The target is dihydroneopterin aldolase.

Target sequence: MADDKIILTGMLFYGHHGVTDEEQRLGQRFLVDVELETDTRAAGQRDDITQAVNYAAVYLSTKEVVEGESRRLIEAVAEGIASRILEEQPVRGARVRVTKPSPPIPGAVLSGAAVEIYRRGEVVGKPQKETLDGEKTTAV

Starting nanobody, numbered sequentially rather than by an antibody scheme: QLQLVESGGGLVQAGGSMRLSCAASGTINIYYMGWHRQAPGKQRELVAKIRGIKATYDDSVKGRFTISRDNTKNTVYLQMNSLKVEDTAVYYCAAESILNGDLEYWGQGTQVTVSS

A model of the two together, with the target as the first chain:
């Protein structure tokens, strides 16, 4: 895989994910970090926004997942974020870390509980000028 | 200040095909692009939207319509196949802000009329 990455760190949202009724009703903060594996050379060498992955779009998609439908597990939240990114962005892979900074563990003293996943996409590294044909899968 | 100009509309017989184009005055990479339509006496409704490389469709057009984009030409397309009389409407190109989800820019629209 190419070593280039686009990184969004420390994205803080409120969501209602968790297995307990308190988590689902009251919500809590979730911290999200995302790394996107993509070749950044064309965008950087040409200073060309049409060759770049739009990280504002990645932020919005992450926000929509975390602030949207309640999931029981942060693993499911991480899967949802990765799936959205890989469906929408022409990247080779996405690494997603979801943290509960204040997990509801009775008696525990810790800085947070987190899951980190990596999911590989089908895209070959940089945006292409191809017309999407209406399929629900990633276009070439 | 993004300006959107639709073209390609007109009269077509039922069962026919038509391709709409939407030329943008600037980069569309920073917007979610879409097509909406408004039939006489009805509210404007979403037909197709493309977010990055993912296309989504209203159920009434799924399998018949295809949205696509060319970021280097700043152009969005709507290929419409197997047209029905109920597809008759003014079709609008729209740009949705990635930052807040609001539909910020609209074209003036192009009329599509499907005759039986």
């Amino acid at each position: 895989m190419a070593d280039d990455k686009i990184i969004l760190t420390g994205m803080l949202f409120y969501g209602h994910h968790g297995v307990t009724d308190e988590e689902q009703r009251l919500g809590q903060r979730f911290l999200v970090d995302v790394e996107l594996e993509t070749d950044t050379r064309a965008a950087g060498q040409r200073d060309d926004i049409t060759q770049a992955v739009n990280y504002a779009a990645v932020y919005l998609s992450t926000k929509e997942v975390v602030e949207g439908e309640s999931r029981r597990l942060i693993e499911a939240v991480a899967e949802g974020i990765a799936s959205r990114i890989l469906e929408e962005q022409p990247v080779r892979g996405a690494r997603v870390r979801v943290t509960k900074p204040s997990p509801p563990i009775p008696g525990a003293v810790l800085s947070g509980a987190a899951v980190e996943i990596y999911r590989r996409g089908e895209v070959v590294g940089k945006p292409q000028k191809e017309t999407l044909d209406g399929e629900k899968t990633t276009a070439v | 200040q993004l300006q959107l100009v639709e073209s390609g509309g007109g009269l077509v017989q039922a069962g026919g095909s038509m391709r709409l184009s939407c030329a943008a005055s600037g980069t569309i990479n920073i917007y979610y692009m879409g097509w909406h339509r408004q039939a006489p006496g009805k509210q404007r409704e979403l037909v197709a939207k493309i977010r990055g490389i993912k296309a989504t469709y209203d159920d009434s057009v799924k399998g018949r319509f295809t949205i696509s984009r060319d970021n280097t030409k700043n152009t969005v397309y709507l290929q419409m196949n197997s047209l029905k009389v109920e597809d008759t409407a003014v079709y609008y190109c729209a740009a949705e802000s990635i930052l807040n989800g609001d539909l910020e820019y609209w074209g003036q629209g192009t009329q599509v009329t499907v005759s039986s």

Every structure described here, and every gain, loss or tie, was computed rather than measured.

Trial 1 changed the binder's Leu99 to Asp in CDR3, and the variant performed about as well as the start in silico. Leucine had only grazed target Ala56, and aspartate found no steady partner as the pose shifted, so there was probably little to lose. The start remained the working design.

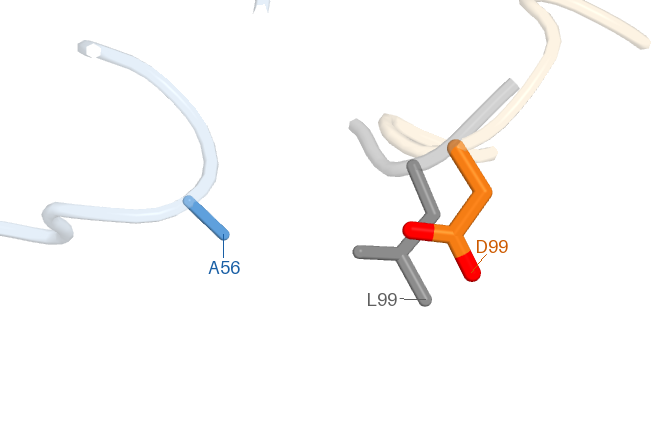
Leu99 to Asp beside target Ala56, with the old side chain gray, the new one orange and target residues blue. Each close-up shows one of several predicted models, with close polar atoms joined by dashes; only those that persist from model to model count as bonds in the text.

Trial 2 combined Gly52 to Tyr and Ile53 to Thr in CDR2, and the pair badly underperformed the working design. Gly52 had brushed target Glu88, while Ile53 had formed a backbone-to-backbone hydrogen bond with Glu88 and rested against Glu88, Gln89 and Pro90. The variant could not be placed reliably on the target. Added bulk at 52 or lost hydrophobic surface at 53 might have been responsible.

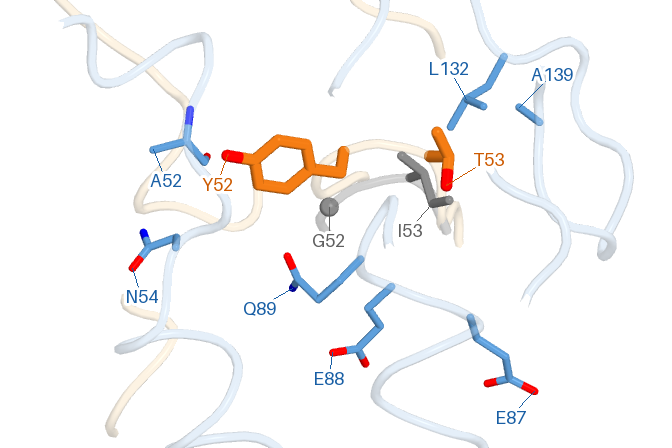
Gly52 to Tyr and Ile53 to Thr, laid onto the earlier pose near target Glu87, Glu88 and Gln89.

In trial 3, Ile30 to Phe in CDR1 and Gly101 to Val in CDR3 together outperformed the working design in silico. Ile30 had scarcely reached target Ile49 and Asn54, whereas Phe30, in a shifted pose, packed against both and against Ala56. Val101 met target Leu60, where glycine had made no lasting contact. Both mutations plausibly buried more nonpolar surface, though neither could be credited alone. Both were carried forward.

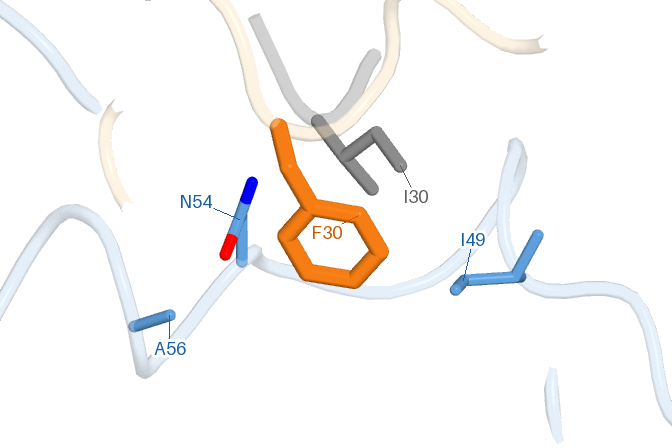
Ile30 to Phe with target Ile49, Asn54 and Ala56.

Trial 4, Ile53 to Asn, underperformed by a wide margin. The backbone hydrogen bond and packing with target Glu88 survived, but contact with Gln89 and Pro90 disappeared and the pose moved. This patch appeared to need a hydrophobic side chain, for which a polar amide of similar size was a poor substitute.

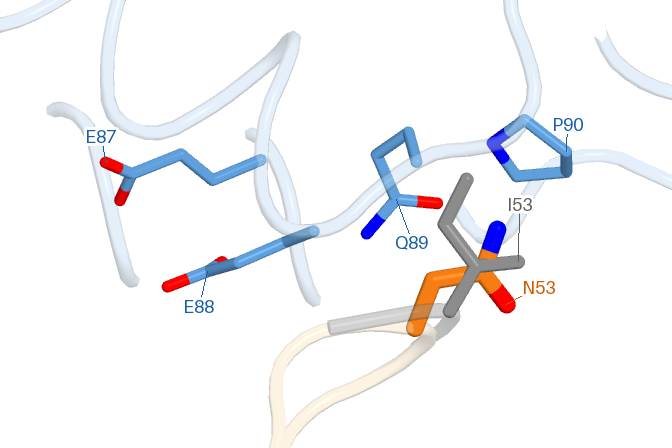
Ile53 to Asn near target Glu88, Gln89 and Pro90.

Trial 5 returned Phe30 to Ile and changed Arg51 to Lys in CDR2; the result greatly underperformed the working design. Position 30 again only skimmed the target. Arg51 had formed salt bridges with target Glu64 and Glu88, but lysine made neither and stayed near the like-charged target Arg84. The pose shifted, separating binder Thr72 from target Thr50 and binder Ile98 from target Leu60. Arginine's longer reach and forked tip may have mattered, although the two mutations' effects could not be separated.

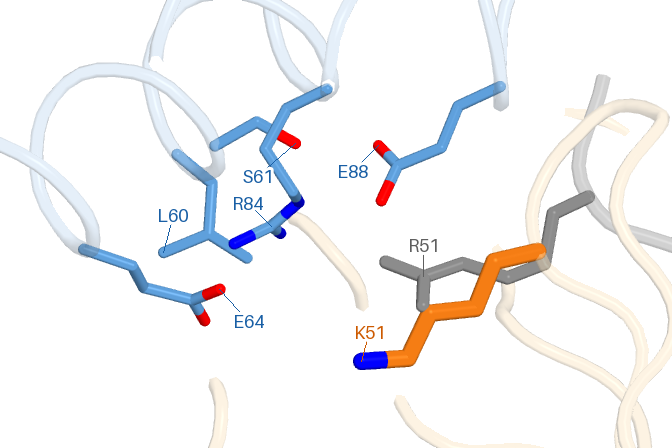
Arg51 to Lys among target Glu64, Arg84 and Glu88.

With Tyr32 to Ile in CDR1, trial 6 underperformed in silico. Tyrosine had leaned on target Leu60, while isoleucine held no steady contact. In the altered pose, binder Val101 also lost Leu60 and binder Ile98 lost target Ala56. The shorter, branched side chain probably could not span the gap that a ring had filled.

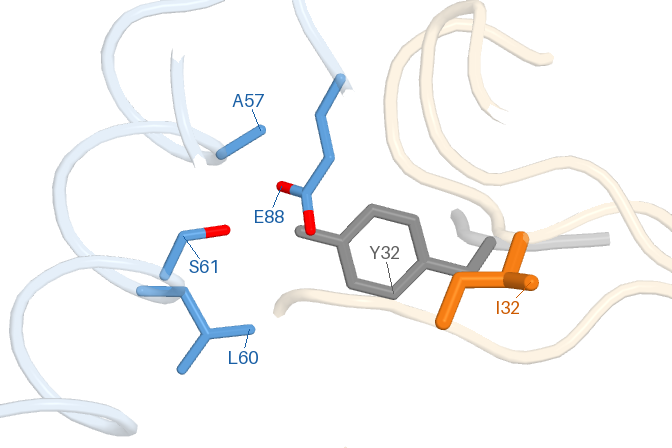
Tyr32 to Ile near target Ala57, Leu60 and Ser61.

Trial 7 changed Glu96 to Val in CDR3 and outperformed the working design. Glutamate had lacked a stable partner, but valine packed against Ala139 and Val140 at the target's C-terminal end. As the pose adjusted, binder His36 gained a hydrogen bond to the Ala139 backbone, and binder Lys49 gained a salt bridge with target Glu135 and contact with Val140. Replacing a charge with a small nonpolar group seemed to give the target's tail somewhere to settle. Val96 joined the working design.

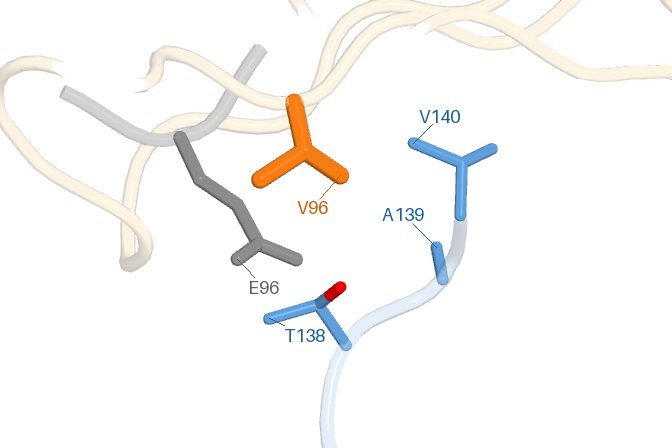
Glu96 to Val with target Thr138, Ala139 and Val140.

Trial 8 paired Phe30 to Ser with Ile53 to Tyr and underperformed severely in silico. No dependable pose emerged, so the new contacts were unknown. Serine may have been too small and polar to cover target Ile49, Asn54 and Ala56, and tyrosine too bulky for the site beside Gln89 and Pro90. Either or both could have caused the decline.

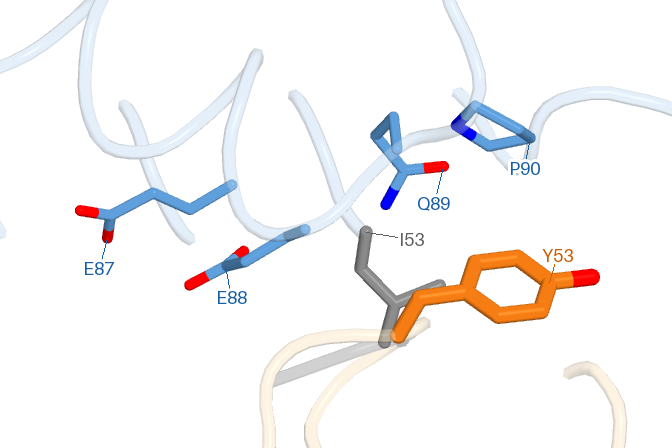
Ile53 to Tyr near target Glu88, Gln89 and Pro90.

Ile98 to Phe in CDR3, the mutation in trial 9, underperformed the working design. The ring kept isoleucine's contacts with target Ala56, Ala57 and Leu60 and added Asn54, while binder Asp59 reached target Thr131. However, binder Phe30 lost Ala56 and binder Glu104 lost target Ala139. The larger side chain may have competed with Phe30 for the same surface, gaining contact at a neighbor's expense.

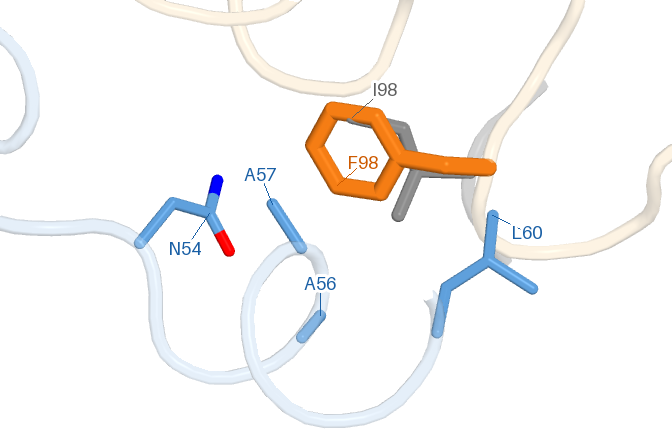
Ile98 to Phe with target Asn54, Ala56, Ala57 and Leu60.

Trial 10 changed Lys54 to Arg in CDR2 and roughly matched the working design. Both side chains lay against target Glu87 and Glu88, but salt bridges to Glu87 and Glu130 gave way to bridges to Glu88 and Glu135. Arginine also touched target Leu132 and approached the positive Arg84. Elsewhere, binder Arg51 gained a bridge to Glu135 and binder Glu104 lost target Ala139. These exchanges apparently balanced out, and Lys54 stayed.

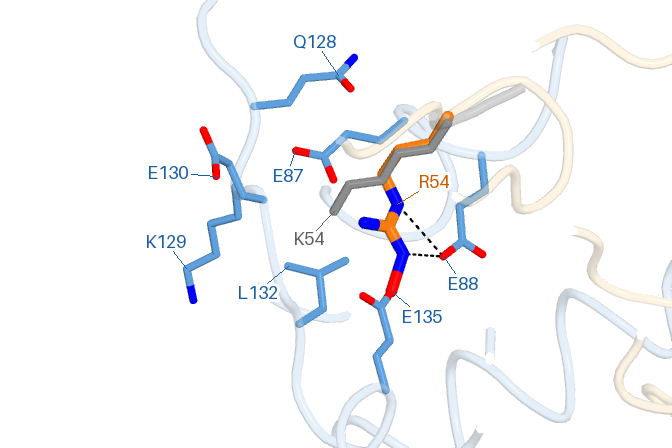
Lys54 to Arg among target Glu87, Glu88, Glu130, Leu132 and Glu135.

In trial 11, Ala55 to Pro in CDR2 made no appreciable difference in silico. A glancing contact with target Glu130 became an equally faint one with Gln128, suggesting a peripheral position. Alanine was retained.

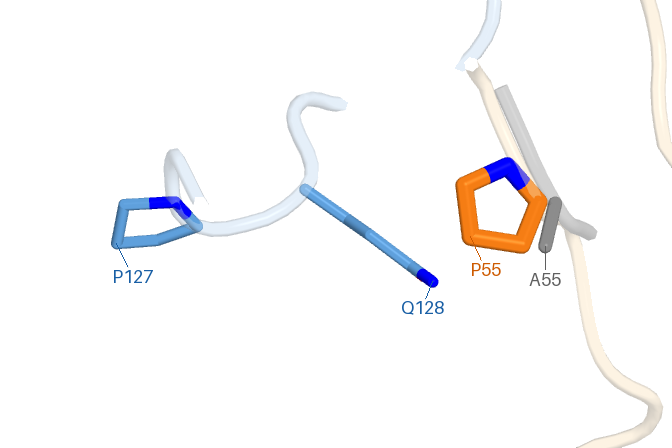
Ala55 to Pro near target Pro127 and Gln128.

Trial 12, Asp58 to Ile in CDR2, came out about level with the working design and was not adopted. Both residues merely brushed target Leu132. Added hydrophobicity seemed to offer little when it brought no closer packing.

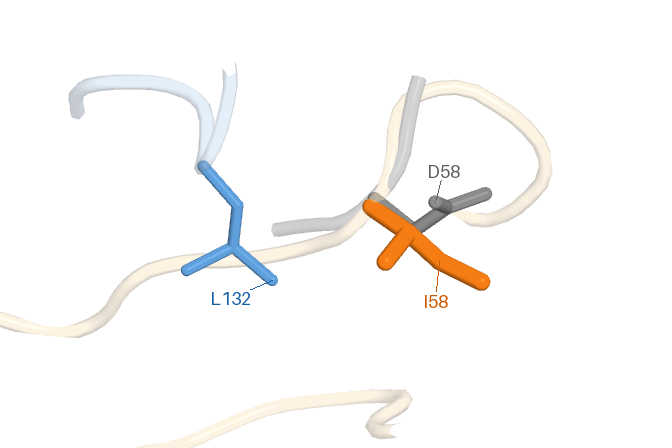
Asp58 to Ile beside target Leu132.

Trial 13 changed Asn29 to Val in CDR1, and this variant outperformed the working design in silico. Valine gave up asparagine's hydrogen bond to the backbone of target Ile49, but still packed against that residue and kept its own backbone hydrogen bond to target Asn54. No new contact explained the gain. Possibly a nonpolar group was cheaper to bury beside Ile49 than an amide, which must shed bound water. Val29 was carried forward.

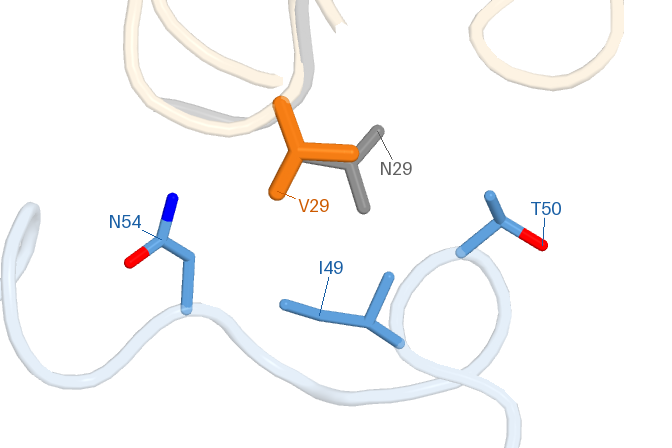
Asn29 to Val with target Ile49, Thr50 and Asn54.

Changing Glu104 to Asp in CDR3, in trial 14, left performance essentially unchanged. Either acid packed against target Ala139, so the extra methylene group appeared unimportant. The working design kept Glu104.

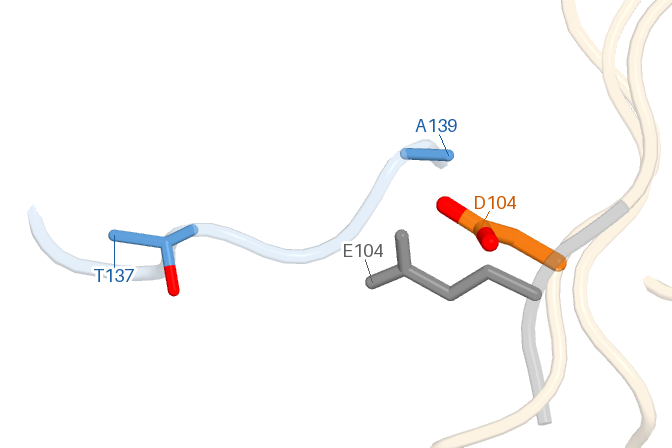
Glu104 to Asp near target Thr137 and Ala139.

Trial 15, Tyr32 to Phe, performed on a par with the working design. Both rings contacted target Leu60 and Val140. Binder Lys54 gained a salt bridge with target Glu130, while binder Arg51 lost its hydrogen bond to the Val140 backbone. Taken with trial 6, this suggested that the ring mattered more than its hydroxyl. Tyr32 was retained.

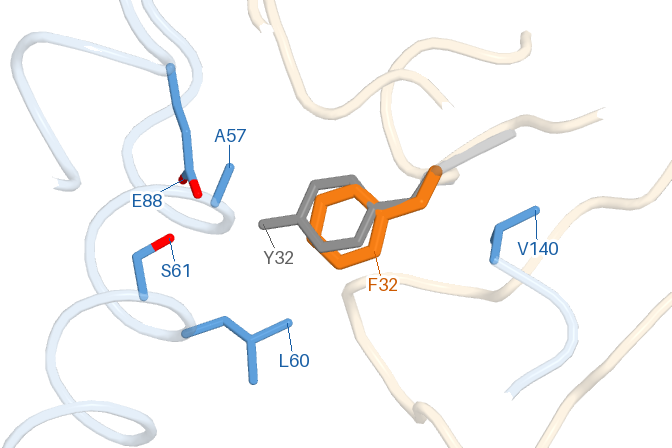
Tyr32 to Phe with target Ala57, Leu60 and Val140.

The best design overall was the one from trial 13, carrying Asn29 to Val, Ile30 to Phe, Glu96 to Val and Gly101 to Val. It far outperformed the start in silico, and its interface was predicted with moderate confidence.

Final sequence: QLQLVESGGGLVQAGGSMRLSCAASGTIVFYYMGWHRQAPGKQRELVAKIRGIKATYDDSVKGRFTISRDNTKNTVYLQMNSLKVEDTAVYYCAAVSILNVDLEYWGQGTQVTVSS

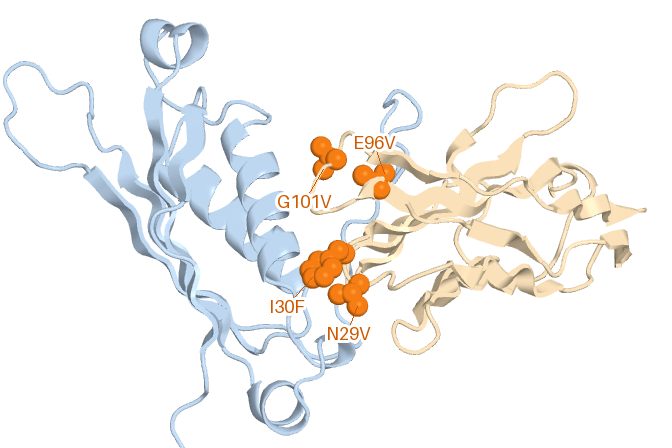
The final complex, with the target pale blue, the binder pale orange and side chains that differ from the start as orange spheres.

Against this target, the predictions favored nonpolar side chains sized to their sites. Binder Val29 and Phe30 covered the patch around target Ile49 and Asn54. An aromatic ring at binder position 32, with Ile98 and Val101, covered the helical face bearing target Ala56, Ala57 and Leu60. A small hydrophobic residue at binder position 96 received target Ala139 and Val140. In CDR2, the favored arrangement was Ile53 against target Glu88, Gln89 and Pro90, flanked by arginine at 51 and either lysine or arginine at 54 to meet the target's glutamates.

The predictions disfavored a polar amide at 53, glutamate at 96, loss of the ring at 32 and a bulky ring at 98. Paired mutations also argued, less conclusively, against shrinking position 30, enlarging Gly52, placing threonine or tyrosine at 53, or substituting lysine at 51. Positions 55, 58, 99 and 104 tolerated the mutations tried but gained nothing from them.